# Side-chain substitutions in a minibinder against a bacterial protein adenylyltransferase

The target is a bacterial protein adenylyltransferase.

Target sequence: MGIHKYLFQDVYTWAGKVRIVEISKAGKQFLPTSAFDTGFAYVDKLIGEYRKIDKKDLPAIARKLAEILDNINYLHPFREGNGRVQREFLRVLAREKSMILNLNPPDNSKIYKQYMRGTIEGDVGQLTDLILTCFKNKFDN

Starting binder sequence: DNGILFLIILARVILEEFPRSRKEVIEILKELAELKKNGMSPKDARRIFYKLIEIAEKKEEESQ

Computed backbone of the complex, before any changes:
Amino acid sequence: MGIHKYLFQDVYTWAGKVRIVEISKAGKQFLPTSAFDTGFAYVDKLIGEYRKIDKKDLPAIARKLAEILDNINYLHPFREGNGRVQREFLRVLAREKSMILNLNPPDNSKIYKQYMRGTIEGDVGQLTDLILTCFKNKFDN
Amino acid sequence: DNGILFLIILARVILEEFPRSRKEVIEILKELAELKKNGMSPKDARRIFYKLIEIAEKKEEESQ
């Protein structure tokens, strides 16, 4: 579960889909200052942890990238164009581990659809599985 | 660390994705370096974050 679920758990539990969508649309304006600062520091912590992961441990890499993605989305829910910056952020991190990650490949629209669903729903487990699948397809060659 | 790693990576991403933002991003990186040297506050981190996001949003709209 992502940090935004933890920080807004009471509201999330009975405000459901509406609160998730509202947070995604309005990340800059609707986050309390303390929630933003906590989330911001947490993303930094996650990146630091990511850099310590053995580059051969693909499941751990995939999970940490999914956690980072979920928390970045919490800080600044991207409108149409800004989703590219979010994906590029993950691409840069993946390349630090010598992995290629493309969440919007032109030859497989299901990858992008799954990425969009996972980010909208805050589903770190589904995002982890998606990222790992992207890595394994590269290795099959 | 009040998001310094996140901000540095974000700036690099924006520079790579939007090369025409080079001057704007370099100025922000200079400011970030000074803030890091003097102890960056959470308020400083938020200010830098939103500056970077504004650049990305503006350049995205220009790129079609």

Every structure and binding outcome described here is a computational prediction, not a measurement.

## 1. F6Y/E60R

F6, in the binder's first helix, sits among target residues F40, V43, I47, I72, L75 and F89. E60, in its third helix, touches target G81 and forms a salt bridge with R84. Variant F6Y/E60R is predicted to behave as a compromised binder, so the starting design remains the incumbent.

Y6 hydrogen-bonds to target H76 but leaves V43, I47 and L75, while R60 finds no stable partner. The binder shifts, and its residues 4 and 5 lose their backbone hydrogen bonds to target D44. Either substitution could be responsible.

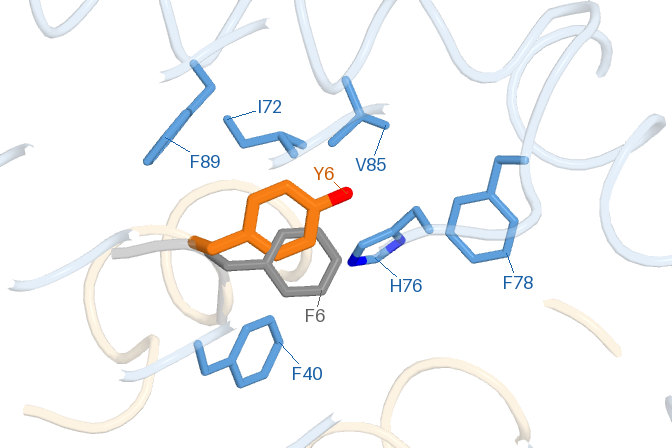
F6Y near target F40, H76 and F89, with the old binder overlaid on the new pose (old side chain gray, new orange, target residues blue). Dashes in these pictures mark polar contacts in a single prediction; the text follows the consensus of the predictions, so the two can differ.

## 2. L5E/I53M

Binder L5 lies against target D44 and I47, and binder I53 against target H76. For L5E/I53M, predicted binding is sharply up, and this variant becomes the incumbent.

E5 keeps the backbone hydrogen bond to target D44 and adds a salt bridge with R51, while M53 stays against H76. Binder L7 and E60 lose their target contacts. The new charge pair plausibly drives the gain, although the more flexible methionine may contribute.

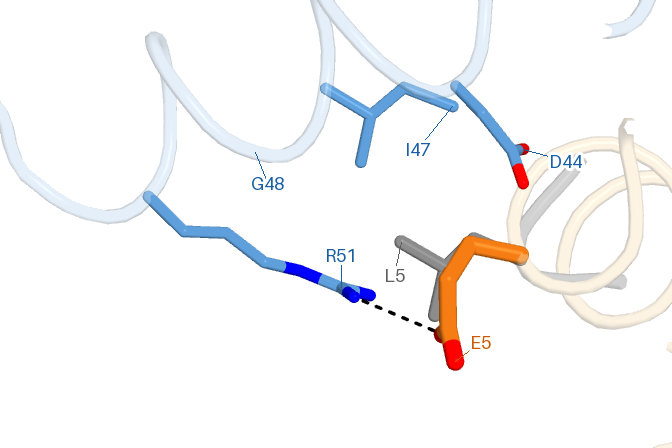
L5E beside target D44, I47 and R51.

## 3. L10R

Binder L10 rests against target F89. The L10R variant's predicted engagement with the target fades severely, and the substitution is discarded.

R10 meets target H76 and V85 instead, and binder F18 loses contact with V85. The likely cost is a charged group shedding water in largely nonpolar surroundings without an acidic partner.

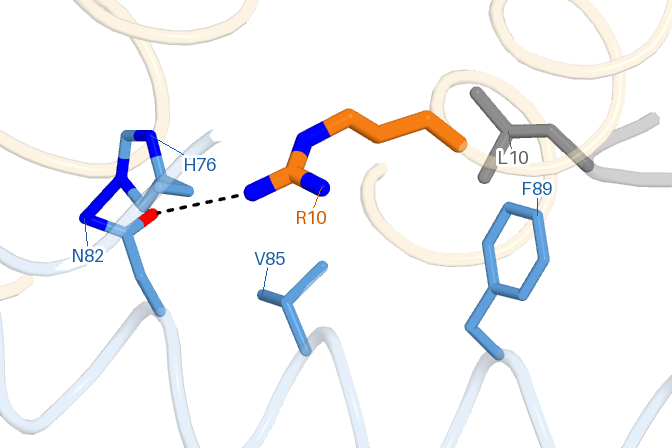
L10R among target H76, V85 and F89.

## 4. E17I/Y50F

Binder E17 touches the like-charged target E88, and binder Y50 touches target F36. On examination, E17I/Y50F does essentially nothing to predicted binding and is not retained.

I17 contacts target R84, V85 and E88, and F50 stays on F36, but binder F18 loses V85. Relief of charge repulsion may be offset by that loss.

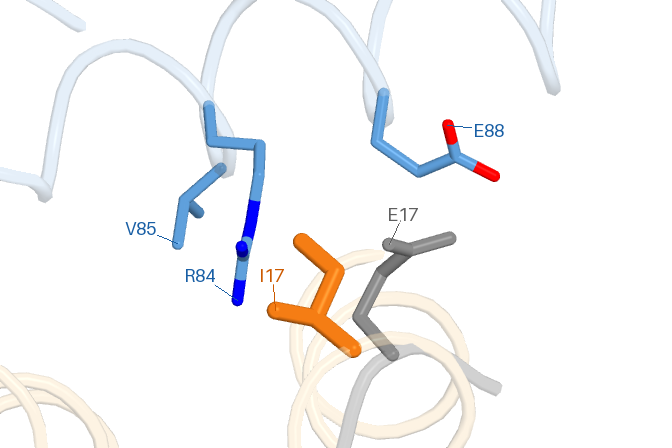
E17I beside target R84, V85 and E88.

## 5. V13A

Binder V13 contacts V85, E88 and F89 on a target helix. Should V13A be made, recognition of the target is expected to improve, and this variant becomes the incumbent.

A13 still touches target E88 and F89, while binder E5 gains contact with target I47 and binder E16 with target E88. Alanine probably lets the helices fit together more closely, and it also favors helical structure more than valine does.

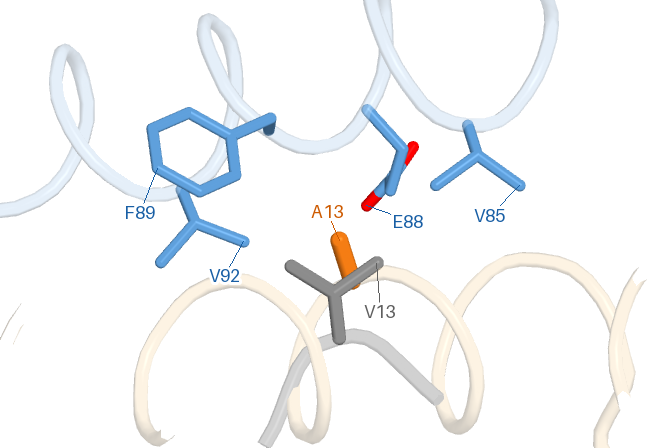
V13A facing target V85, E88, F89 and V92.

## 6. Y50F

Binder Y50, which leans on target F36, now changes alone. Variant Y50F is modelled as a binder equivalent to the incumbent, which stays in place.

F50 preserves the ring contact, suggesting that the hydroxyl is dispensable. Binder R46 gains contact with target F40, and binder E57 hydrogen-bonds to target H76, without evident benefit.

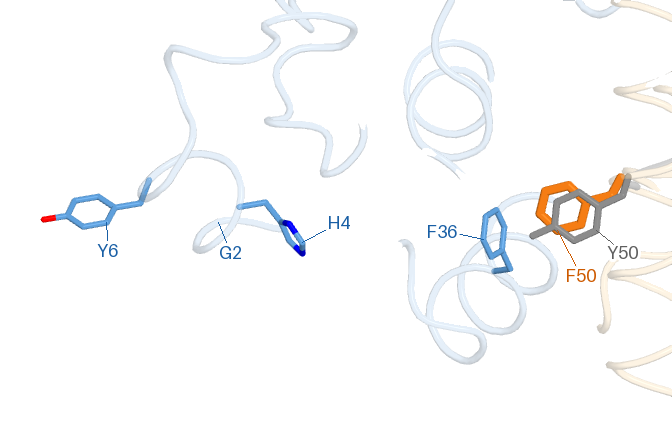
Y50F near target H4, Y6 and F36.

## 7. R12E/Y50F

Binder R12 has no persistent target contact, while Y50 touches target F36. The prediction for R12E/Y50F is that binding is flat, and neither substitution is kept.

E12 only grazes target V92, and F50 remains on F36. Position 12 seems peripheral enough to tolerate charge reversal.

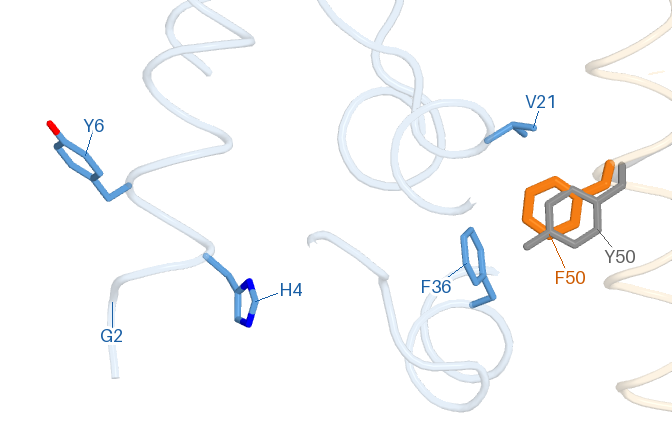
Y50F with target H4, Y6, V21 and F36.

## 8. F6Y/L10F

Binder F6 occupies the pocket formed by target F40, V43, I72, L75 and F89, and binder L10 also touches F89. The F6Y/L10F variant's modelled engagement remains steady, so the incumbent stands.

Y6 keeps these contacts and hydrogen-bonds to target H76, while F10 spans H76, V85 and F89. Tyrosine can therefore be accommodated here. The loss in variant 1 may reflect E60R, or a cost of tyrosine that the present background offsets.

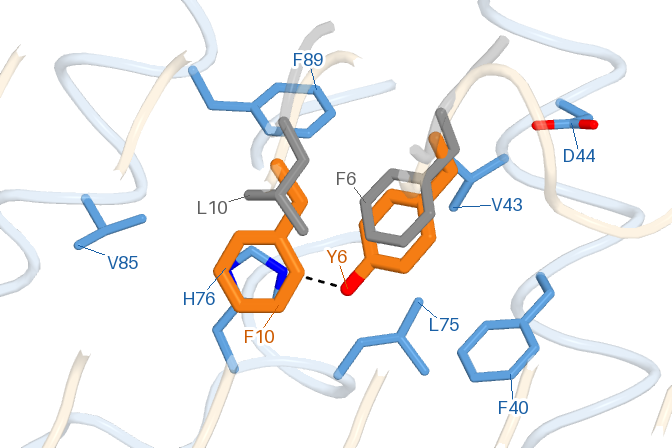
F6Y/L10F among target F40, L75, H76, V85 and F89.

## 9. E5D/F49W

Binder E5 pairs with target R51 and touches I47, while binder F49 nestles among target F36, F40, L75 and H76. When modelled, E5D/F49W leaves binding about the same and is not adopted.

D5 retains the salt bridge, but loses target I47 and brings its charge near D44. W49 keeps the same neighbors. Preserving an acid and an aromatic ring may suffice, though opposing effects could also cancel.

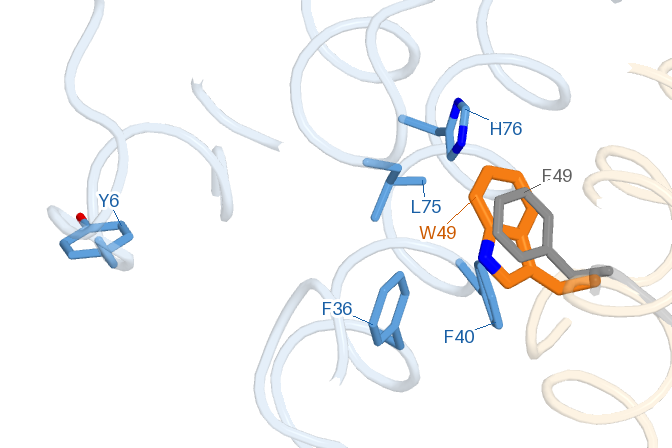
F49W among target F36, F40, L75 and H76.

## 10. E61R

E61, near the binder's C-terminus, makes no lasting target contact in the incumbent. Should E61R be made, recognition is predicted to continue unaltered, so glutamate stays.

R61 is equally unengaged, which probably explains why its charge matters little.

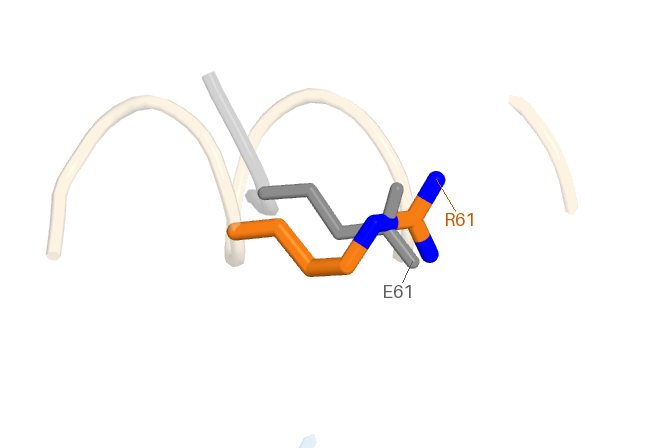
E61R, with no target residue near enough to draw.

## 11. L10Q/R46H

Binder L10 touches target F89, while binder R46 touches target T33 and forms a salt bridge with D37. Variant L10Q/R46H behaves in the prediction as a weaker binder and is set aside.

Q10 still meets target F89. H46 contacts target T33, F36 and F40, but exchanges the salt bridge for a hydrogen bond. The cause could be a polar amide on a nonpolar surface, the lost charge pair, or both.

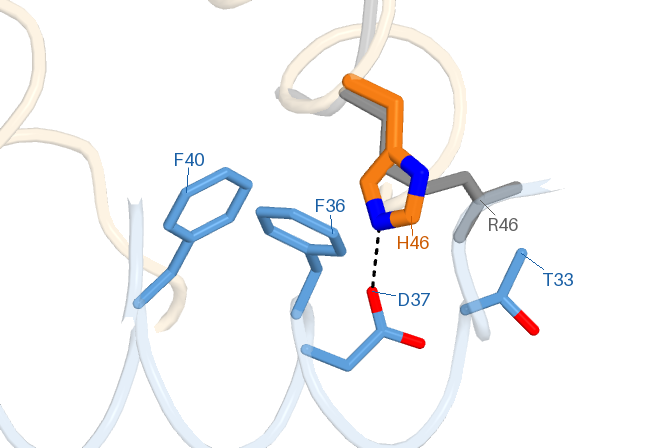
R46H beside target T33, F36, D37 and F40.

## 12. E5I/E17Y

In the incumbent, binder E5 and E17 form salt bridges with target R51 and R84, respectively. For E5I/E17Y, computed binding is down, and both glutamates stay.

I5 lies against target D44 and I47, while Y17 hydrogen-bonds to target R84 and touches E88. Both salt bridges disappear, binder I9 loses target L93, and binder F18 and S63 lose R84. These losses plausibly matter, but this variant cannot apportion them between the substitutions.

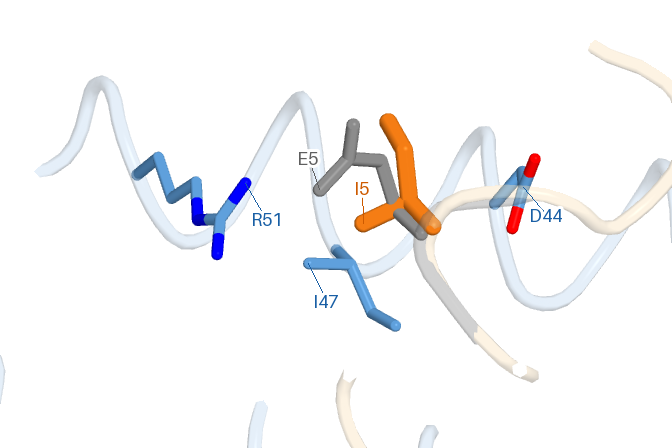
E5I near target D44, I47 and R51.

## 13. D1E/E57I

Binder D1 only brushes target A41 and D44, and binder E57 has no consistent partner. The D1E/E57I variant's engagement is expected to hold steady, leaving the incumbent unchanged.

E1 adds a glancing contact with target K45, and I57 remains unengaged. Both positions appear marginal to the interface.

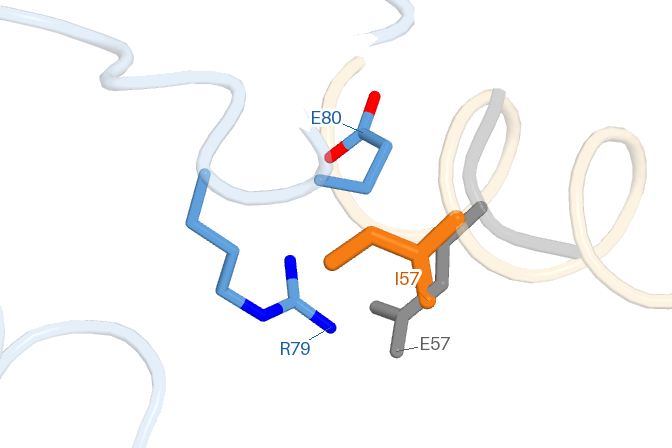
E57I near target R79 and E80.

## 14. A13R

Binder A13 sits against target E88 and F89. On evaluation, A13R greatly reduces predicted binding, and alanine is kept.

The variant cannot be placed reliably on the target, so its contacts cannot be interpreted. Since alanine also outperforms valine, a reasonable inference is that this site lacks room for arginine.

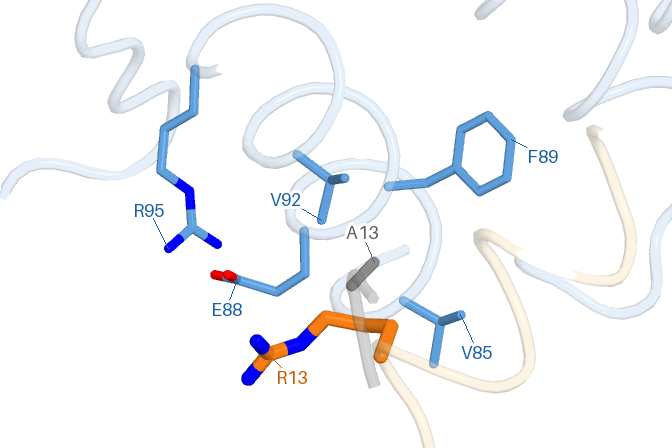
A13R with target V85, E88, F89, V92 and R95.

## 15. E17Y

Binder E17, which pairs with target R84 and touches E88, now changes alone. Should E17Y be made, recognition is predicted to deteriorate, so the incumbent is retained.

Y17 replaces the salt bridge with a hydrogen bond, while binder F18 loses target R84 and binder E16 no longer rests on target E88. Because isoleucine is tolerated in the earlier background of variant 4, the ring's bulk may matter as well as the missing charge. E17Y could also account for variant 12, leaving the effect of E5I unresolved.

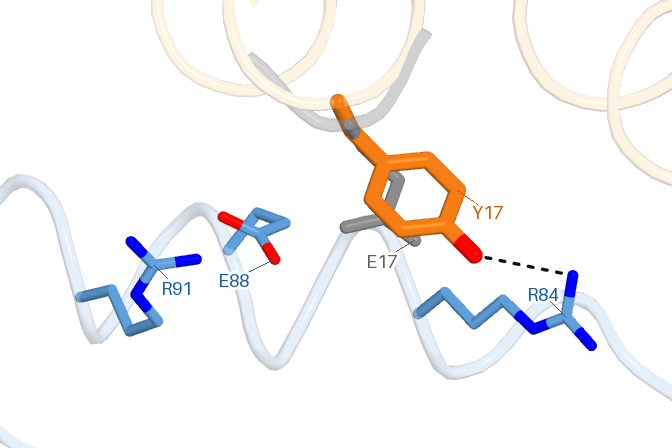
E17Y beside target R84, E88 and R91.

## 16. D1S/L10A

Binder D1 lightly touches target A41 and D44, and binder L10 contacts target F89. Variant D1S/L10A is predicted to behave much like the incumbent and is not carried forward.

A10 still reaches F89, while binder S1 and N2 gain backbone hydrogen bonds to target D44. Position 10 may depend more on nonpolar character than on size, although the new bonds could mask a packing loss.

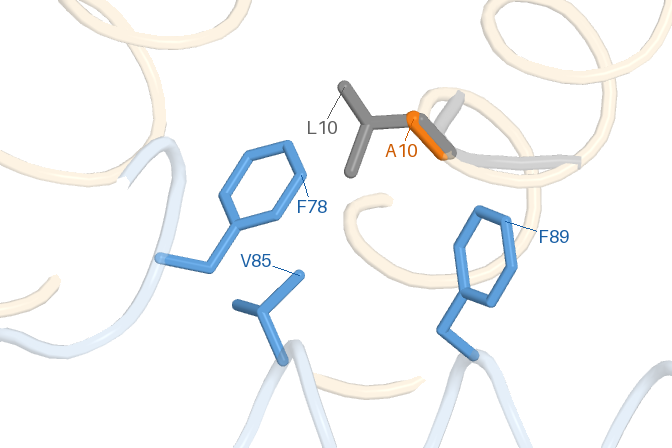
L10A near target F78, V85 and F89.

## The best design and what the target favors

The best design carries L5E/V13A/I53M. It is predicted to bind far better than the starting design, and its interface is modelled with confidence.

Final binder sequence: DNGIEFLIILARAILEEFPRSRKEVIEILKELAELKKNGMSPKDARRIFYKLMEIAEKKEEESQ

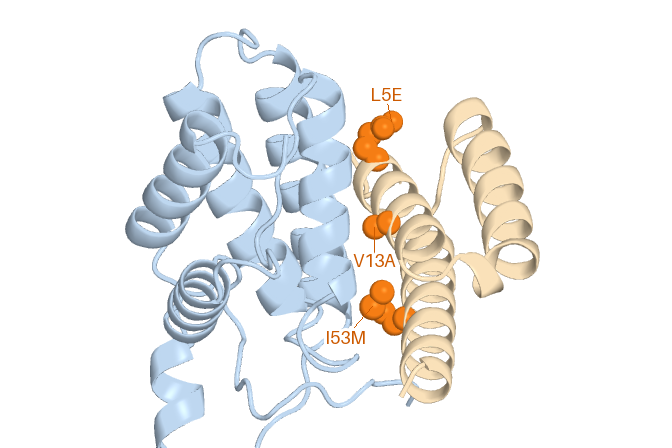
The final complex, with the target pale blue, the binder pale orange and side chains that differ from the start as orange spheres.

The predictions favor a hydrophobic face on the binder's first helix, with an aromatic residue at position 6 in the pocket between target F40 and F89, I9 against target I47, F89, V92 and L93, and a small alanine at 13. Position 10 appears to accept nonpolar residues of varied size, although that evidence comes from paired substitutions. Polar contacts flank this face: the backbone of binder residues 3 to 6 hydrogen-bonds to target D44, and acids at binder positions 5 and 17 pair with target R51 and R84.

On the third helix, the favored arrangement places an aromatic residue at 49 against target F36, F40, L75 and H76, arginine at 46 opposite target D37, and methionine at 53 against target H76. The benefit of binder E5 and M53 is seen only jointly. Changes at binder positions 1, 12, 50, 57 and 61 offer little. The predictions argue most strongly against arginine at 10 or 13, and also against tyrosine at 17 and the combinations F6Y/E60R and L10Q/R46H.